The target was the phage tail assembly chaperone protein (E, or 41 or 14) from Thiothrix.

Target sequence: MPATDASLFPDVVVDFADAKAKQDKKRYRLEFPIASENGEITELWMRRPLLKDKQVAEWQSEDSNQYEMTTRMFASVLEQPLAVIEELDEELDLMELLKVFKSFKDKPKIEGETLTLKFPLTINGKIVEKITLRRPKTKDSLNFKEEKLGEKIARLAGYRLEDLWEMDLQTDWLGLDAIYGSFRKRKQR

Starting minibinder: SRFHQIRVAAIMGLLVPLDEKQFDNFERQVRRFRREYKDDDSDDVKKVNDKIDKVLKRYRKYYGRR

A model of the two together, with the target as the first chain:
């Protein structure tokens, strides 16, 4: 499983549920278990955060409230109803889950204005391993007046924002954001 | 509580990019937090203020502010 390609079935296809439970998820044992309609929840499994987790949380949150956005993002990455997230002990379990969330972050691989994706994407049937951001010009603001930052970053990369929804959030998308942020810096010479 | 909410917001501001509207909201929460906790010299408040300062430093330059 670890060394084989995305086809889980060429050599060894045994228990897909066990493979899924191990793949890139991190287990957190609750200090304070949560009652649910399907029994007591004693542990949670966090998958790697993706750009879509941020986007959906933003759509569902009012007034850009970051605490609400965080709880909705956690519902998405823990694959739990919001009601379960709302029952988390906020001083211990929520704070430890923030550490688990942080643990997915790595250093983006940036050379100039090109990001090498830690987690390649498949966009329109094509594997994308690198993304280069062009610098924005005056026409970008004139022609795209209602554009949000994420939409602008995606367009400067040559994509629609929805093309990038499966992008890793804390290494790759944060890396694109860092490249865009660097456009405001003066040349050091 | 405002302490807990700003603590979470500051941590997340270091881990997930903020757009300008989200940063404006964060700055408003910071101003309210700093007024409420201005006389609190506990280590917990100091740590939260340190995280706040990192988020502000990143995004004030990013959005062309002082």
């Amino acid at each position: 499983m670890p060394a084989t390609d995305a086809s889980l079935f060429p050599d060894v296809v045994v228990d897909f549920a066990d493979a899924k439970a191990k793949q890139d998820k991190k287990r957190y044992r609750l200090e304070f278990p949560i009652a649910s309609e399907n029994g007591e929840i004693t542990e949670l499994w966090m998958r790697r955060p993706l750009l879509k987790d941020k986007q959906v949380a933003e759509w569902q949150s009012e007034d850009s409230n970051q605490y609400e956005m965080t709880t909705r993002m956690f519902a998405s990455v823990l694959e739990q109803p919001l009601a379960v997230i709302e029952e988390l002990d906020e001083e211990l379990d929520l704070m430890e889950l923030l550490k688990v969330f942080k643990s997915f972050k790595d250093k983006p691989k940036i050379e100039g204005e090109t990001l090498t994706l830690k987690f390649p994407l498949t966009i329109n049937g094509k594997i994308v391993e690198k993304i280069t951001l062009r610098r924005p010009k005056t026409k970008d603001s004139l022609n795209f007046k209602e554009e949000k930052l994420g939409e602008k970053i995606a367009r400067l990369a040559g994509y629609r924002l929805e093309d990038l929804w499966e992008m890793d959030l804390q290494t790759d998308w944060l890396g694109l954001d860092a490249i865009y942020g660097s456009f405001r810096k003066r040349k050091q010479r | 509580s405002r302490f807990h909410q700003i603590r979470v917001a500051a941590i997340m501001g270091l881990l997930v990019p903020l757009d300008e509207k989200q940063f404006d909201n964060f700055e408003r929460q910071v101003r309210r937090f700093r007024r409420e906790y201005k006389d609190d010299d506990s280590d917990d408040v100091k740590k939260v203020n340190d995280k706040i300062d990192k988020v502000l430093k990143r995004y004030r330059k990013y959005y062309g502010r002082r």

All structures and binding effects here were computed rather than measured, and may be mistaken.

The first mutant carried Y62R, in the binder's third helix. Y62 hydrogen-bonded to target D177, lay against Y180 and G181, and bonded to R184 through its backbone. Predicted binding after Y62R improved, and this mutant became the parent. Arginine gave up target Y180 but engaged D177 through a salt bridge and a hydrogen bond to its backbone, suggesting that a positive charge suited this acidic spot.

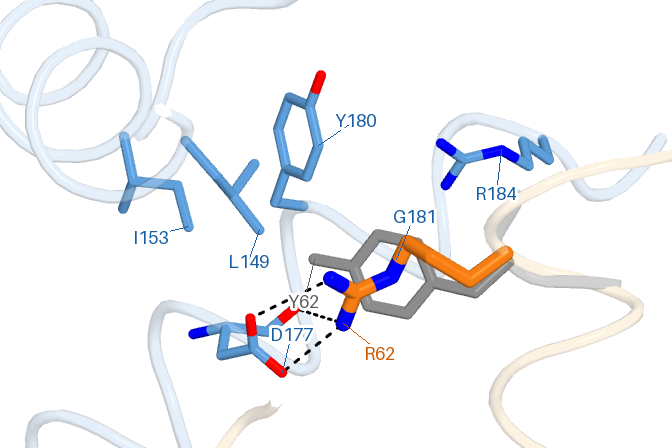
Y62R near target D177, Y180, G181 and R184, with the old side chain gray, the new one orange and target residues blue. Only one of the repeated predictions is pictured each time, with dashes for its possible hydrogen bonds; some don't hold up in repeat predictions, and the text doesn't count them.

Q5L/R62K changed that arginine along with Q5, which rested on target Y67 from helix 1. The computed takeaway was that binding deteriorated. Leucine still touched target Y67, while lysine kept the D177 salt bridge but lost G181 and the bond to the D177 backbone. Lysine's more limited hydrogen bonding may have mattered, though either swap could have been responsible.

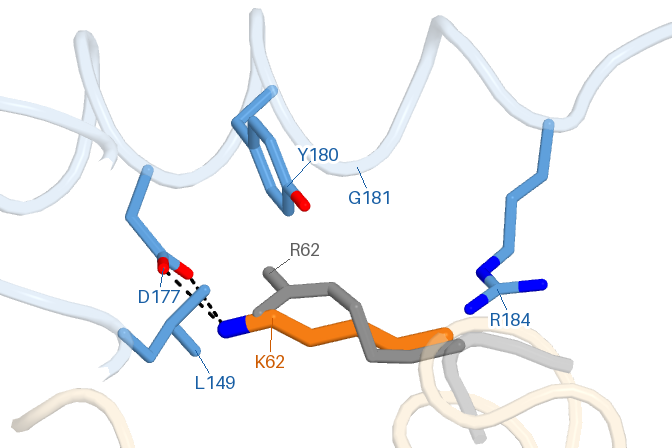
R62K beside target D177, G181 and R184.

R7Q/R62A replaced two arginines: R7 in helix 1, which paired with target E91 and touched M95, and R62, the partner of target D177. This variant was predicted to bind worse. Both salt bridges vanished, although glutamine still reached target M95. Lost charge pairing was the likely cost, with each position's share unknown.

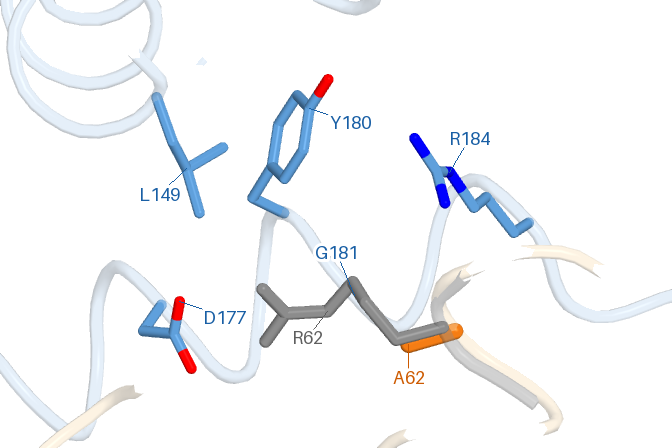
R62A beside target D177, G181 and R184.

S1D altered the binder's N-terminal residue, which only grazed target E90. Introduced into the parent, it gave a modelled affinity that was about the same, and it was not kept. Aspartate found no lasting partner, as might be expected at the fringe of an interface.

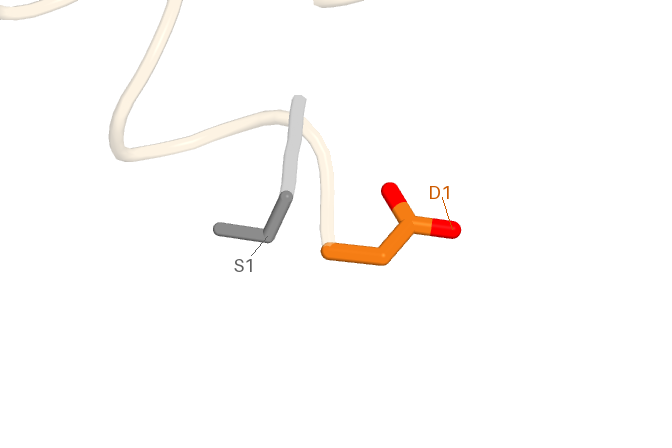
S1D, with no target residue near enough to be drawn.

P17K/L18H lay in the loop after helix 1, where P17 nestled against target W173, L174 and D177, and binder L18 touched target Q66. With these swaps, the design ended up a far weaker binder in the prediction. Lysine paired with target D177 and histidine retained Q66, but the W173 and L174 contacts disappeared and the binder shifted. A flexible, charged side chain was probably a poor substitute for proline on this hydrophobic patch, though histidine may have contributed.

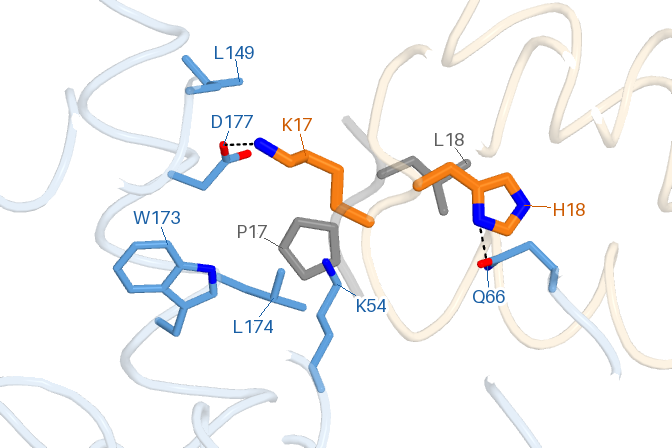
P17K/L18H among target Q66, W173, L174 and D177.

In L15E/R58K, the old leucine in helix 1 had leaned on target F101 and K102, and the arginine in helix 3 had paired with target D177. Computed binding remained comparable, and the parent stayed. Glutamate traded target F101 for a salt bridge to K105, perhaps an even exchange, while lysine preserved the pairing with D177.

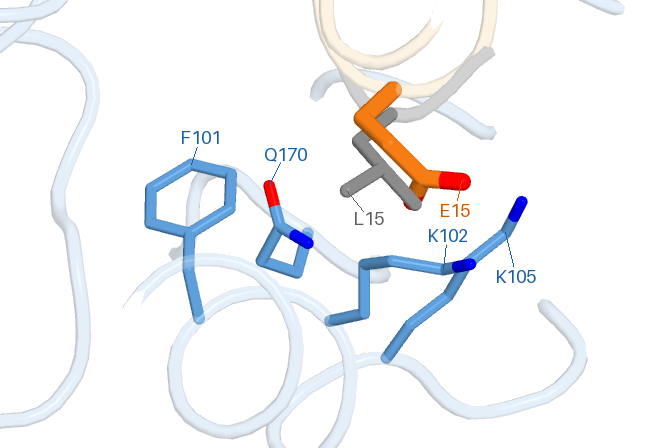
L15E near target F101, K102 and K105.

N25S shortened a helix 2 residue that skimmed the target's D63, S64 and N65 loop. The prediction was that binding held steady, and the swap was set aside. Serine still brushed target D63 and S64, so little seemed to depend on the asparagine.

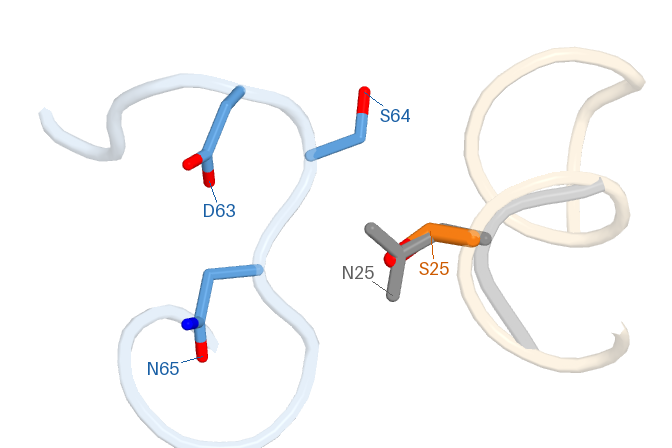
N25S facing target D63, S64 and N65.

V16T/L18I returned to the binder's loop, where valine contacted target K54 and F101, and leucine target Q66. The variant probably bound better, by the calculation, and became the parent, carrying Y62R with it. Threonine kept valine's partners, and isoleucine lightly touched target Q66 and L149. Elsewhere, binder H4 moved from target Y67 to E91, binder R7 gained a hydrogen bond to the target's E90 backbone, and binder D19 no longer sat near the like-charged target E58. The benefit may therefore have been indirect, and neither swap could be credited alone.

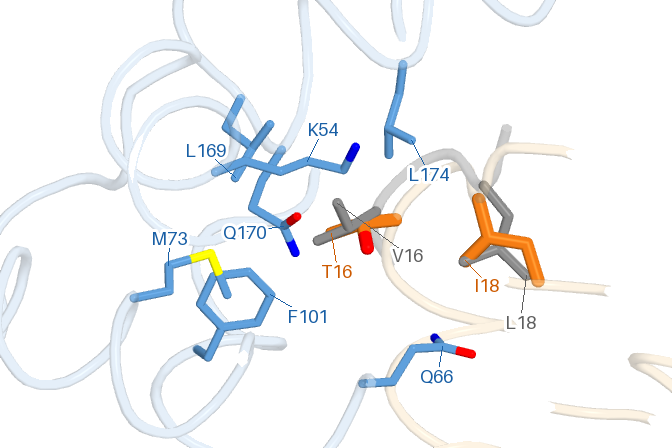
V16T/L18I among target K54, Q66 and F101.

A9Q enlarged a helix 1 alanine that touched target Q66. Introduced into the new parent, it left predicted affinity essentially conserved and was not adopted. Glutamine also reached target Y67, so there was apparently room here but little reward for filling it.

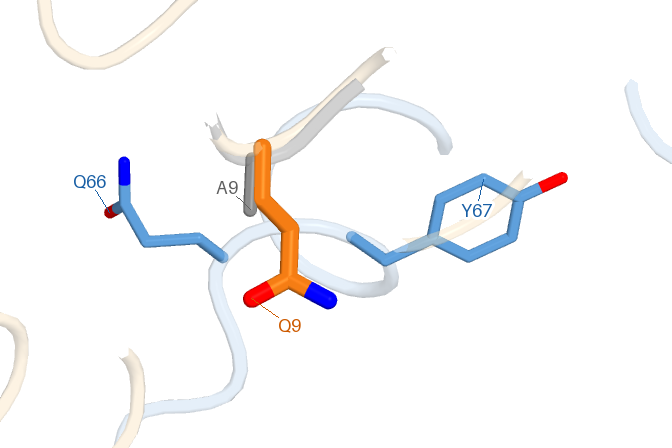
A9Q beside target Q66 and Y67.

L15E/P17A replaced the leucine on target F101 and K102, and the proline on target W173, L174 and D177. The mutant ended up a weaker binder in the model. Glutamate again exchanged target F101 for K105, while alanine kept a backbone hydrogen bond to target K54 but lost W173 and L174. Since L15E had been tolerated in another combination, suspicion fell on the missing proline ring.

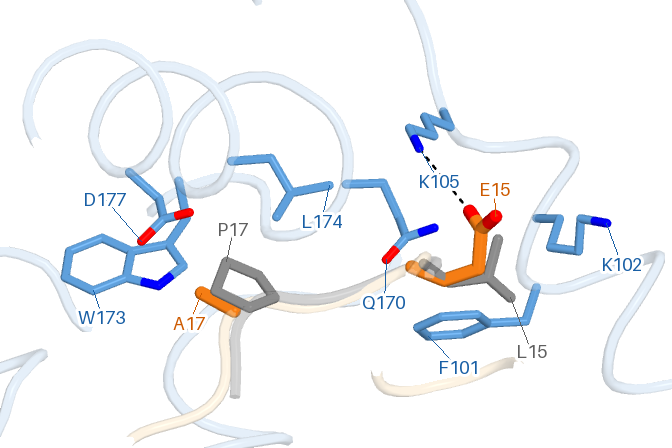
L15E/P17A near target F101, K105, W173 and L174.

A9Q/R35K combined the swap beside target Q66 with one in helix 2, where R35 had no consistent target partner. Modelled binding remained comparable, so the parent stood. Glutamine again spanned target Q66 and Y67, and the lysine, also without a partner, appeared to add nothing.

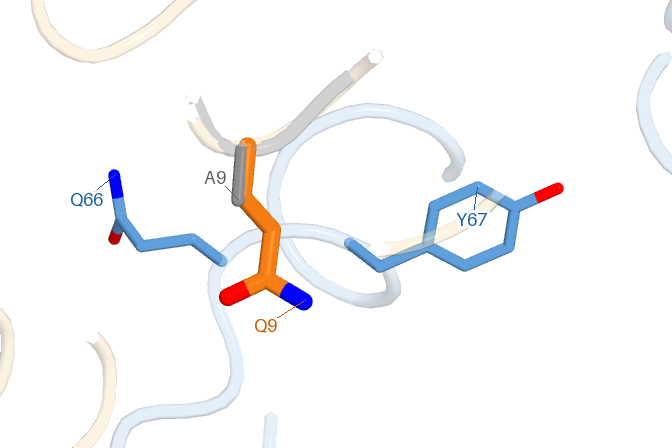
The A9Q swap of A9Q/R35K, beside target Q66 and Y67.

G13S added a side chain in helix 1, where glycine made only glancing contact with target Q66. Here the computed takeaway was that binding deteriorated sharply. The mutant could not be placed reliably on the target, so its contacts offered no explanation. Possibly the helix passed too close to the target to admit even serine.

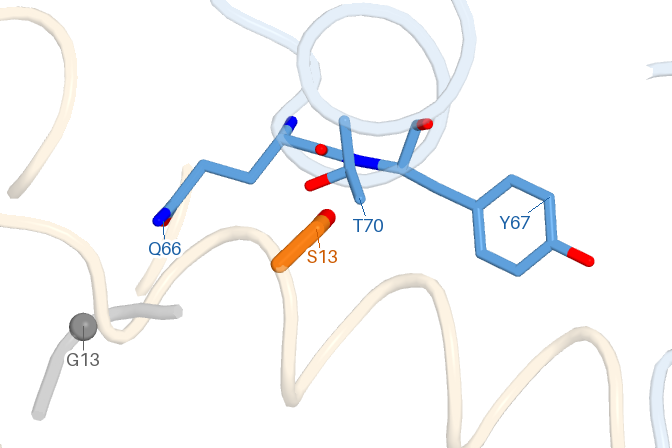
G13S laid onto the parent's pose, near target Q66, Y67 and T70.

H4A trimmed a helix 1 histidine that lay against target E90 and hydrogen-bonded to E91. The variant was expected to bind about equally, and was not carried forward. Alanine still touched target E90, which also gained a hydrogen bond from the backbone of binder S1. The histidine ring thus seemed dispensable.

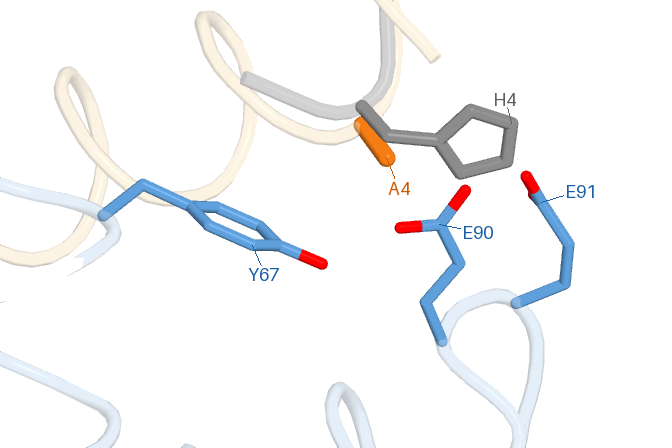
H4A near target Y67, E90 and E91.

R7D/V8Y changed neighbours in helix 1: the arginine engaging target E90, E91 and M95, and a valine seated on target Y67 and T70. Together they gave a predicted affinity that was severely compromised. Tyrosine added contacts with target L94 and L98, but aspartate kept only a faint touch on M95. Placing an acid near the target's glutamates was probably costly, and the bulky ring may also have fitted poorly.

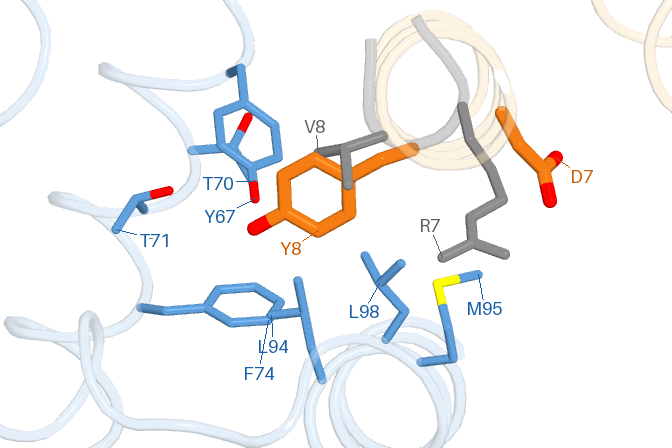
R7D/V8Y among target Y67, T70, L94, M95 and L98.

In L14Y/N25I, the helix 1 leucine had scarcely reached target K105, while the helix 2 asparagine had hydrogen-bonded to the target's D63 backbone and touched S64. The design ended up a weaker binder by computation. Tyrosine made no stable contact, and isoleucine lay against target D63 and N65 without the hydrogen bond. A hydrophobic group may have suited that polar loop badly, although the swaps were not separated.

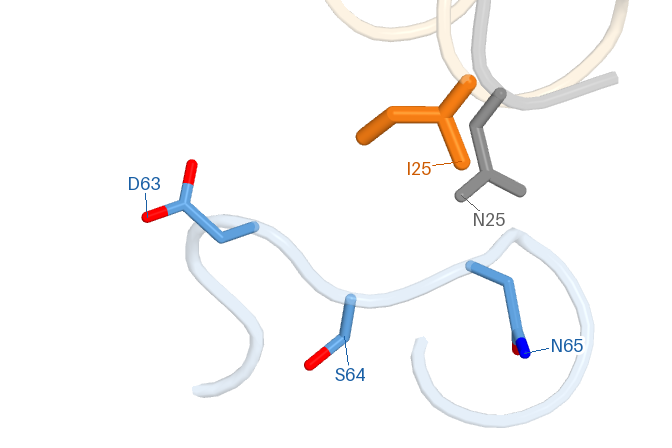
N25I facing target D63, S64 and N65.

R7K/T16V replaced the arginine on target E90, E91 and M95, and reverted the loop threonine on target K54 and F101. Predicted binding deteriorated. Lysine kept only target M95, suggesting that charge alone could not replace arginine's reach and hydrogen bonding. Valine added target L169, but binder P17 lost its backbone bond to target K54, so either swap could have contributed.

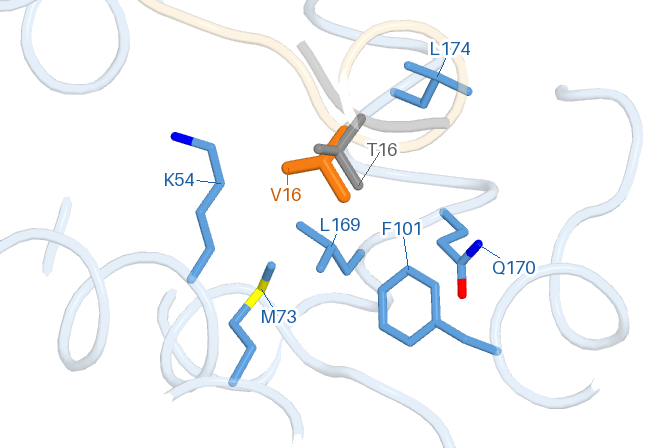
T16V among target K54, F101 and L169.

H4G/T16Q removed the histidine on target E90 and E91 and lengthened the loop residue on target K54 and F101. The modelled takeaway was that binding fell steeply. Glycine had no lasting contact, glutamine only brushed target K54 and L174, and the binder shifted, separating its R7 from target E91. Glycine may have loosened helix 1, or glutamine may have fitted poorly where compact, branched residues had sat.

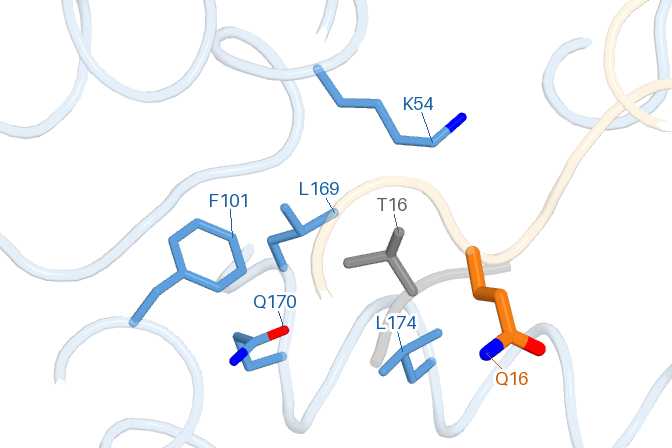
T16Q near target K54, F101 and L174.

The best design overall was V16T/L18I/Y62R, predicted to bind far better than the start and with a confidently modelled interface.

Final sequence: SRFHQIRVAAIMGLLTPIDEKQFDNFERQVRRFRREYKDDDSDDVKKVNDKIDKVLKRYRKRYGRR

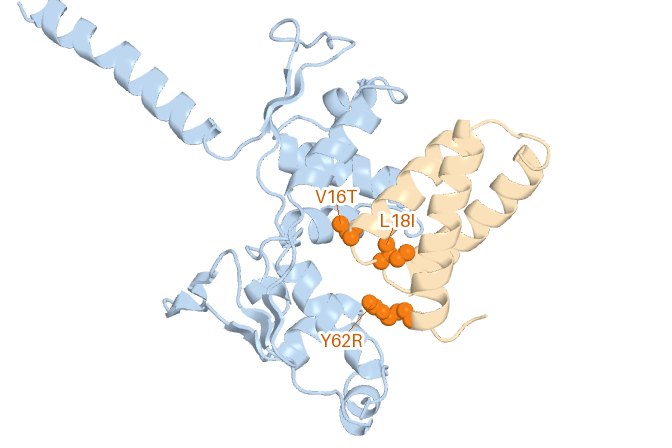
The final complex, with the target pale blue, the binder pale orange and the V16T/L18I/Y62R side chains as orange spheres.

The predictions favored a binder whose first helix laid V8, I11, M12 and L15 along target Y67, T70, L98 and F101, with an arginine on either side: binder R7 for target E91, and binder R62 for target D177. In the loop, they favored compact T16 together with I18, and P17 against target W173 and L174. Helix 2 supplied polar contacts, from Q22 to target E58 and from N25 to the target's D63 backbone. Binder positions 1, 9 and 35 tolerated the swaps tried, as did position 4 with alanine, 15 with glutamate alongside R58K, and 25 with serine.

The clearest thing to avoid was serine in place of binder G13. On the less certain evidence of paired swaps, the predictions also disfavored replacing either key arginine, even with lysine, removing P17, and introducing glycine at binder position 4, an aromatic ring at 8 or 14, a long side chain at 16 or a hydrophobic one at 25.